# Nanobody mutations against alanine racemase from an unclassified Deinococcus

Target: APAHLRAHVPLTPVMTVQASVTHLHTVPAGETVSYGGLWRATRDTPVATVGIGYADGYPRNATGRAEVLVAGQRRPVLGRICMDQLMIDVTGLNVQPGDPVTLWTQRELTVTDVAAWGGTVEYEVLTGVGDRVERQMGETP

Starting nanobody (numbered sequentially): EVQLVESGGGLVQAGGSLRLSCVASGIIISNHTMAWYRQPPGNERDWVATIRRKLFFYADSVKGRFTVSRDNAKNTLYLQMNSLEPEDTATYYCWDFDTKIWGQGTLVTVSS

In silico complex, binder last:
């Protein structure tokens, strides 16, 4: 890991990182949710749009592997991780815009999992999304 | 001048709820990384929650019980605290990472 992160990597990362649902819609059977048709619905599927993408530091290369927690359950990210959003299957869940979507925690869906899905290191995920918070925790008077 | 003014603290029974407010002036809070910290009596100041752009960060000790949010029209940061426990007793402070300014704090006391 780069020296800056190694000096500030919390001995126990104690944070949960969340984004918000921004939009809900039902994707009809046979349709897709993102450019390139990487995922196609096999049935009418309720899909939530989540307000985080690779421009926010979420690893682009996690496409096809990433999962999140929503309403207490692990759910796959559908299709391509986009610049400013990603989409999740919310079948069987009661989800509304503004609801939290957990990207990682200390114990489940860790930053190590996210880095692995993205083919990168924990430092890059933390720097892109959470580095400021972790550094400030160590430096706050 | 940048000012952060917290309010909403008080005495509450365990299991209860409170909502804290932090009214900001001299900054536009949507452009800043804003946080809540708390200082239990006789202890160090602990990080509670942060809002940065589209992301929300929580200490494990409060996840699922506390929610940070903001109202950009009112330039106000909020902390909704549910299922309060005696160990949540502390003075709660608003913090702006970008200007490095603290608010004055608001005391929350949770009785058992």

All structures, and all gains and losses in binding, are computational estimates rather than measurements.

## Trial 1: L55W, F56S, F57I

Binding-wise, the L55W/F56S/F57I variant is predicted to be impaired relative to the starting design, which remains the parent. In the parent's CDR2, Leu55 rests on target Ala19, Ile52 and Val129, Phe56 on Gln18 and Ala19, and Phe57 on Met15, Val17, Gly130 and Val133. The variant has no reliable pose. Enlarging the leucine while removing both phenyl rings may spoil this largely hydrophobic fit.

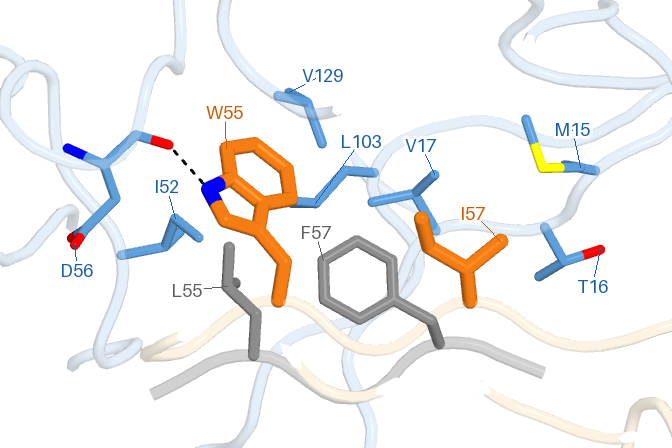
F57I and L55W near target Met15, Val17, Ile52 and Val129, with old side chains gray, new ones orange and target residues blue. In every panel, a dashed line is a polar contact in that particular model; a bond that most other predictions lack is treated as absent in the text.

## Trial 2: T33I, R52K, K54R

Together, T33I, R52K and K54R are likely beneficial for predicted binding, and the variant becomes the parent. In CDR2, Arg52 only grazes the target, whereas Lys52 hydrogen-bonds to the backbone of target Val129. Arg54 keeps the lysine's contacts: packing on target Gly51, a salt bridge to Asp56 and a hydrogen bond to the Asp84 backbone. CDR1 position 33 stays marginal.

Framework Arg45 gains packing and a backbone hydrogen bond with target Thr140, while binder Tyr37 trades its bond to Thr140 for packing on Pro141. The Lys52 bond plausibly helps, but is not tested alone.

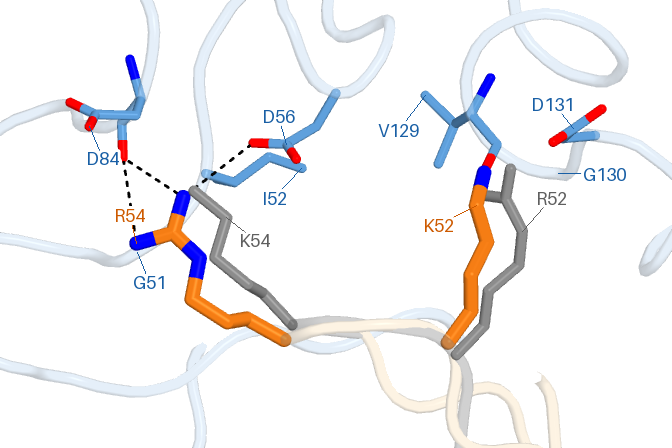
K54R and R52K with target Gly51, Asp56, Asp84 and Val129.

## Trial 3: K52R, R54Y, F57L

Modelling K52R, R54Y and F57L suggests much poorer binding, so the parent stays. No dependable pose emerges. Tyrosine cannot reproduce the salt bridge from Arg54 to target Asp56, and leucine offers less surface than Phe57 to target Val17 and Val133. Either could matter, as could exchanging Lys52.

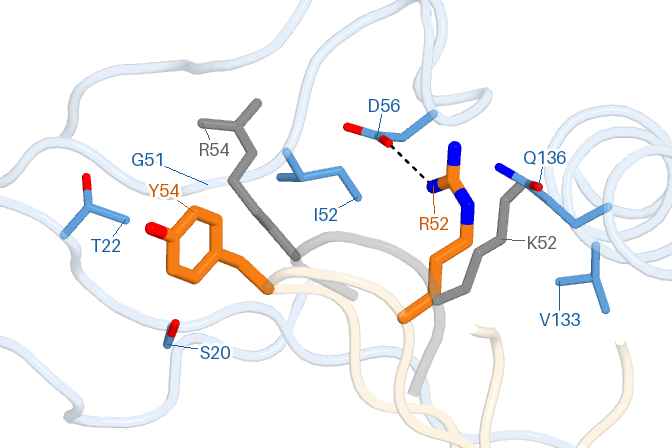
R54Y and K52R with target Gly51, Asp56 and Val133.

## Trial 4: F56H, F97K

For variant F56H/F97K, predicted affinity is far lower than the parent's, and it is dropped. Parent Phe56 lies against target Gln18, and CDR3 Phe97 against Gln136. Both replacements are more polar, and Lys97 might be repelled by nearby target Arg132, although the pose is too uncertain to tell.

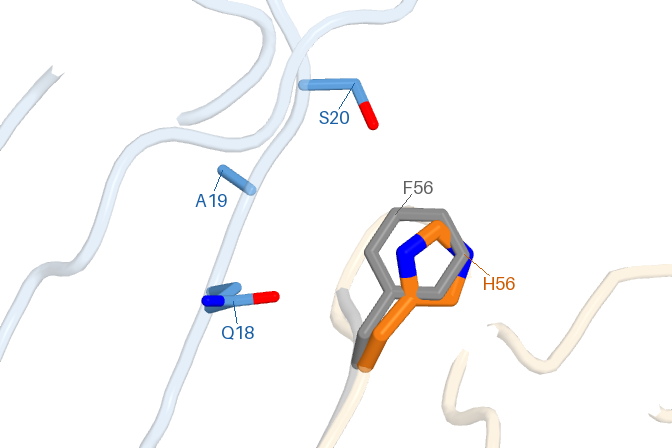
F56H beside target Gln18, Ala19 and Ser20.

## Trial 5: I28T, K52R, R54K

Binding-wise, the I28T/K52R/R54K variant is predicted to be severely impaired, and the parent is kept. The model cannot place it confidently. Losing the Lys52 bond to target Val129 could contribute, yet Arg52 and Lys54 both occur in the starting design, and CDR1 Ile28 has no stable target contact. The contacts do not explain so large a drop.

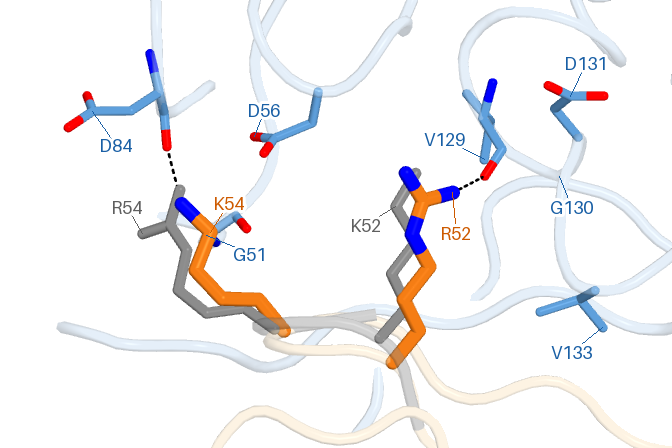
R54K and K52R with target Asp56, Asp84 and Val129.

## Trial 6: T50M, Y58N, W95M

The combination T50M/Y58N/W95M is likely very detrimental to modelled binding and is discarded. In the parent, CDR2 Thr50 touches target Val133 and hydrogen-bonds to Gln136, Tyr58 lies on Gln18, and CDR3 Trp95 covers Pro141. The variant's placement is unresolved. Removing a small hydroxyl-bearing side chain and two aromatic ones may weaken several patches at once.

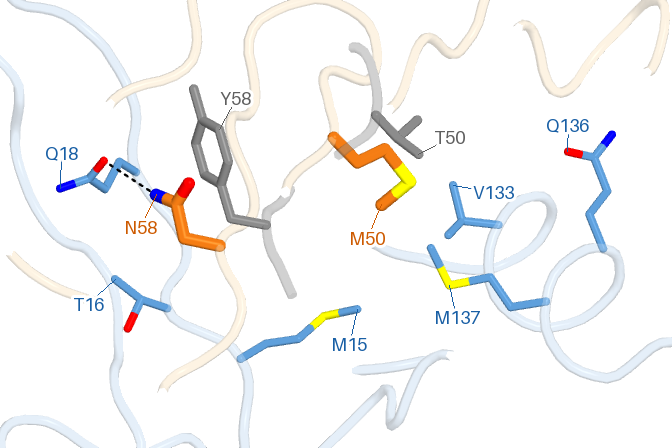
Y58N and T50M with target Thr16, Gln18, Val133 and Gln136.

## Trial 7: K52I, F57Q

Modelling K52I with F57Q suggests a steep loss of binding, leaving the parent in place. No trustworthy pose is found. An isoleucine side chain cannot donate Lys52's hydrogen bond to target Val129, and glutamine is presumably too polar for the surface of target Val17, Val129, Gly130 and Val133 that Phe57 covers.

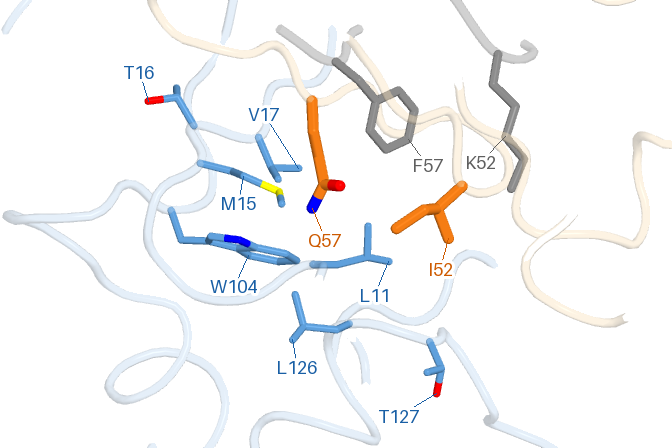
F57Q and K52I with target Met15, Val17, Leu126 and Thr127.

## Trial 8: R53I, L55D

Variant R53I/L55D has far lower predicted affinity than the parent and is rejected. Its binding mode is uncertain. Isoleucine removes the charge that pairs CDR2 Arg53 with target Asp56, while aspartate introduces a charge where Leu55 meets nonpolar target Ala19 and Ile52. Both look like chemical mismatches.

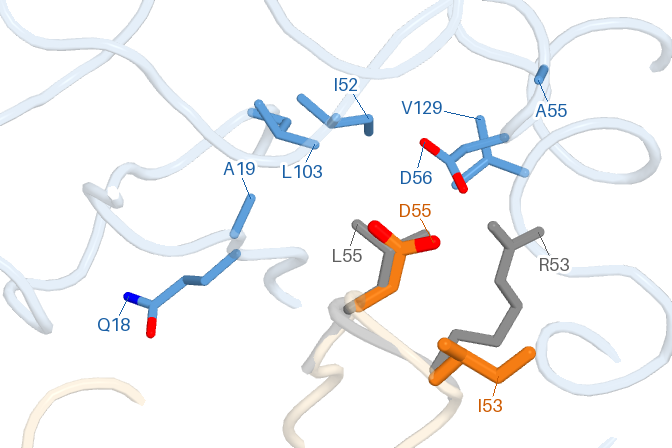
L55D and R53I, with the variant overlaid on the parent's pose, near target Ala19, Ile52 and Asp56.

## Trial 9: T50V, K52T

Binding-wise, the T50V/K52T variant is expected to be greatly impaired, so the parent stands. There is no credible pose to inspect. Valine resembles Thr50 in shape but lacks the hydroxyl for bonding to target Gln136, and Thr52 is probably too short to reach the backbone of target Val129.

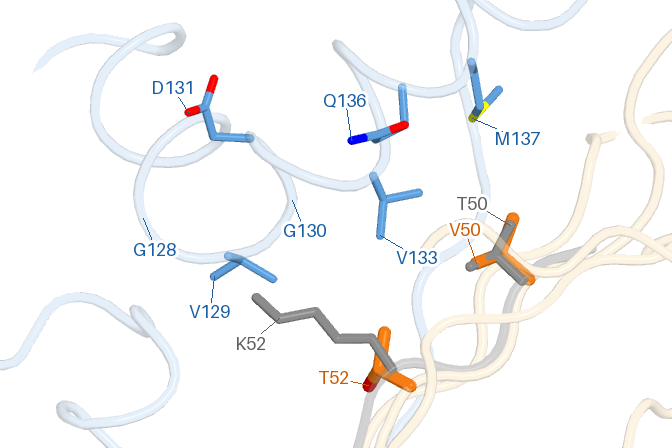
T50V and K52T with target Val129, Val133 and Gln136.

## Trial 10: R54Y, F57Y, F97I

R54Y, F57Y and F97I are jointly predicted to be highly detrimental to binding and are not retained. The complex cannot be modelled with confidence. Tyr54 again lacks the charge to pair with target Asp56, Tyr57 brings a hydroxyl to a hydrophobic patch, and Ile97 removes the ring against target Gln136. Their contributions cannot be separated.

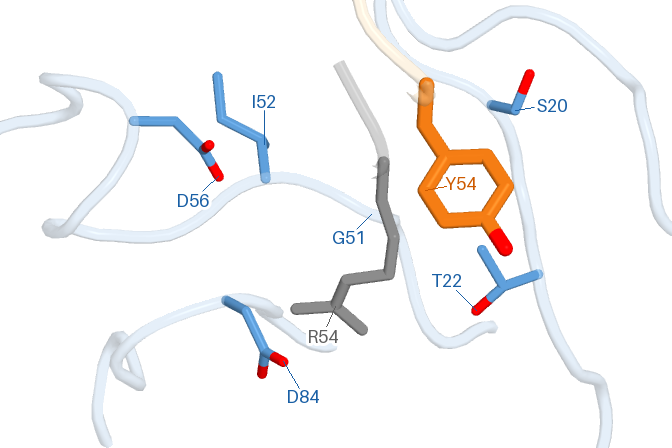
R54Y with target Gly51, Ile52, Asp56 and Asp84.

## Trial 11: F56Y, F97Y

Modelling F56Y with F97Y suggests poorer binding, and the parent is kept. Tyr56 preserves both the packing and the backbone pairing with target Gln18, while Tyr97 touches Arg132 as well as Gln136. However, binder Tyr37 loses target Thr140 and Pro141, and binder Arg45 loses its backbone bond to Thr140. These framework losses may outweigh the local gain.

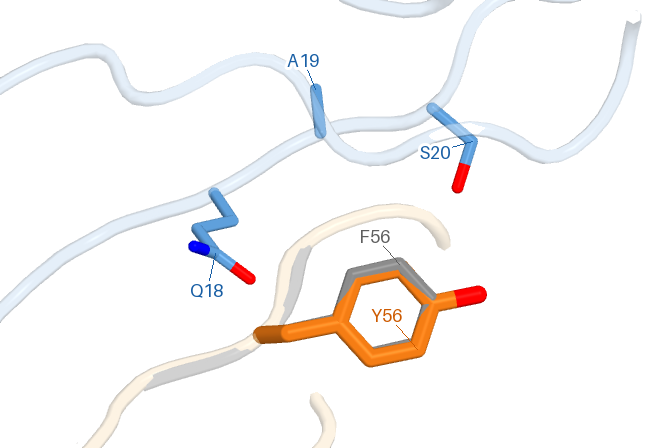
F56Y beside target Gln18, Ala19 and Ser20.

## Trial 12: F97E, D98E

For variant F97E/D98E, predicted affinity is much higher, making it the new parent. Glu97 hydrogen-bonds to target Gln136, where phenylalanine only packed. Asp98 has no persistent contact in the outgoing parent, but Glu98, one methylene longer, forms a salt bridge with target Arg132.

Binder Ile33 and Lys52 gain packing on target Arg132 and Val133, respectively, while binder Trp47 loses a hydrogen bond to Gln136. Acidic side chains appear to suit this polar, positively charged patch, though neither mutation is isolated.

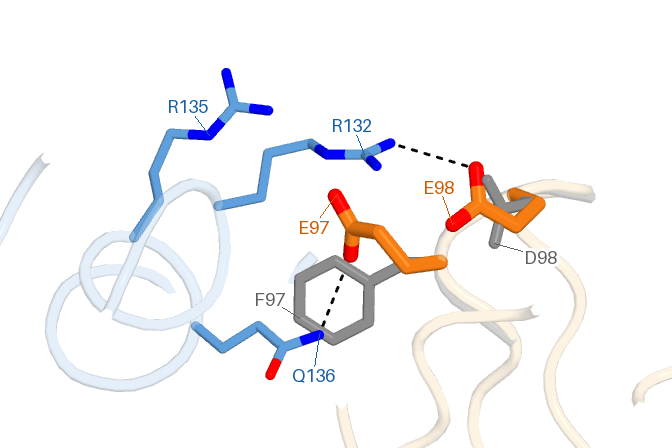
F97E and D98E with target Arg132, Arg135 and Gln136.

## Trial 13: I28N, I33T, K52R

Binding-wise, the I28N/I33T/K52R variant is predicted to be heavily impaired, and it is set aside. Position 28 still has no stable contact, and Thr33 loses the isoleucine's packing on target Arg132. Arg52 hydrogen-bonds to the backbones of target Val129 and Gly130, and packs on Gly130 instead of Val133.

Binder Leu55 shifts from target Ala19 to Val129, and binder Tyr37 and Trp47 lose packing on Thr140 and Gln136, respectively. The extra hydrogen bond apparently does not offset the disturbed packing.

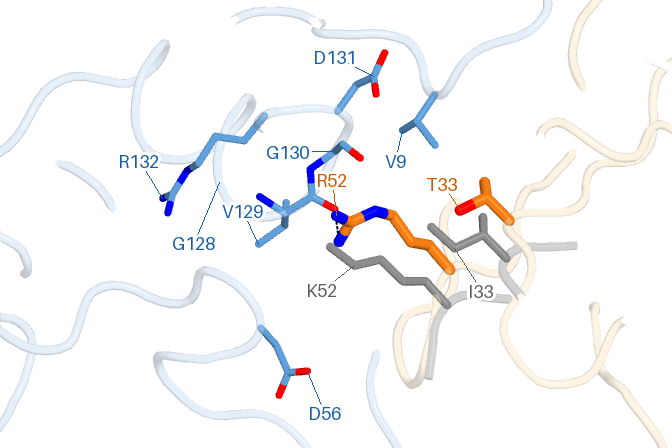
K52R and I33T with target Val129, Gly130 and Arg132.

## Trial 14: A59L, T99Y

A59L with T99Y is likely beneficial for modelled binding, and both are carried forward. CDR2 position 59 only brushes target Val14 before and after, and CDR3 position 99 has no lasting contact in either form. Framework Trp47 regains its hydrogen bond to target Gln136, and framework Asp60 gains bonds to the backbones of target Thr16 and Gln106, while binder Tyr37 loses packing on Thr140. The benefit may be indirect, since the mutated residues' own contacts do not explain it.

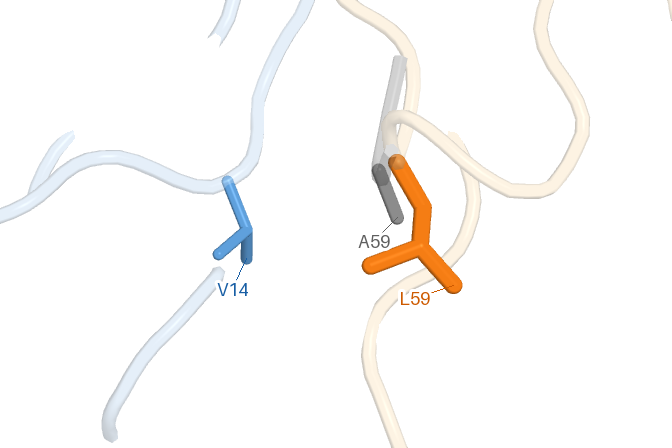
A59L beside target Val14.

## Trial 15: A35W, R53Y

Modelling A35W with R53Y suggests much weaker binding, so the parent is retained. CDR1 Ala35 scarcely reaches target Gln136, whereas Trp35 packs on Val133 and Gln136. Tyr53 loses the salt bridge to target Asp56 and finds no stable replacement.

Binder Tyr37 gains a hydrogen bond to the target Glu139 backbone, and Glu97 a salt bridge to Arg132. However, binder Trp47 loses its contacts with Gln136, and Ile33 its packing on Arg132. Crowding by the tryptophan, the missing charge, or both may be responsible.

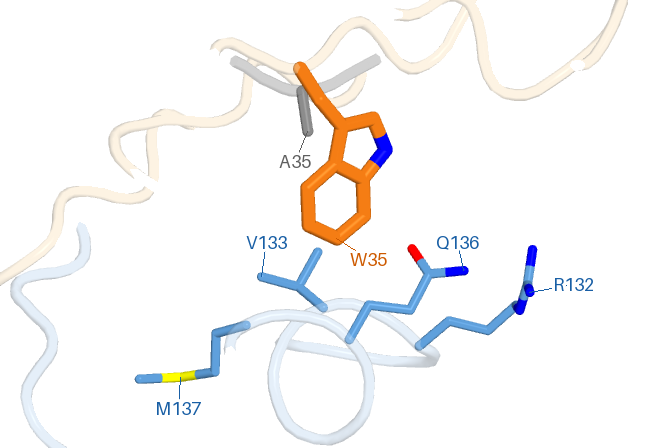
A35W with target Arg132, Val133, Gln136 and Met137.

## Final design and target preferences

The best design, from trial 14, carries T33I, R52K, K54R, A59L, F97E, D98E and T99Y. It has a confidently modelled interface and far better predicted binding than the start.

Final nanobody: EVQLVESGGGLVQAGGSLRLSCVASGIIISNHIMAWYRQPPGNERDWVATIKRRLFFYLDSVKGRFTVSRDNAKNTLYLQMNSLEPEDTATYYCWDEEYKIWGQGTLVTVSS

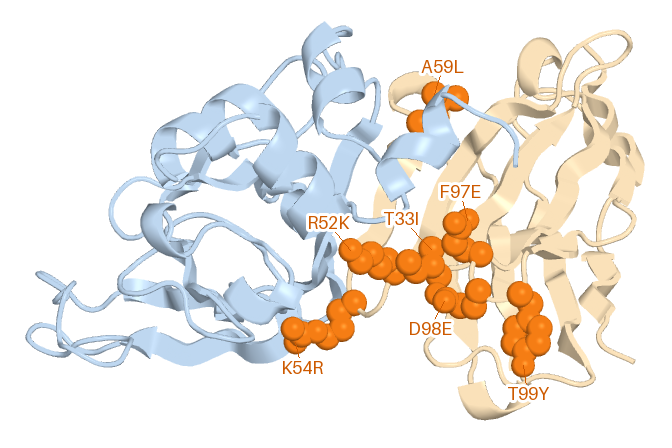
The final complex, with the target pale blue, the binder pale orange and side chains that differ from the start as orange spheres.

Because every trial combines mutations, preferences at single positions remain inferences. The predictions favor a hydrophobic CDR2 core, with Leu55 on target Ala19 and Ile52, and Phe57 on Met15, Val17, Val129 and Val133. Binder Phe56, Tyr58 and Asp60 pair backbones with target Gln18, Thr16 and Val14, running along a strand edge. Framework Tyr37, Arg45, Trp47 and Trp102 cover the target from Gln136 to Pro141.

Around this core, the predictions favor basic residues at binder positions 53 and 54 for target Asp56, lysine at 52 for the Val129 backbone, threonine at 50 for Gln136, and glutamates at 97 and 98 for Gln136 and Arg132. They disfavor combinations that neutralize position 53 or 54, make 55 or 57 polar, add bulk at 35 or 50, or gain a local contact at the expense of framework packing.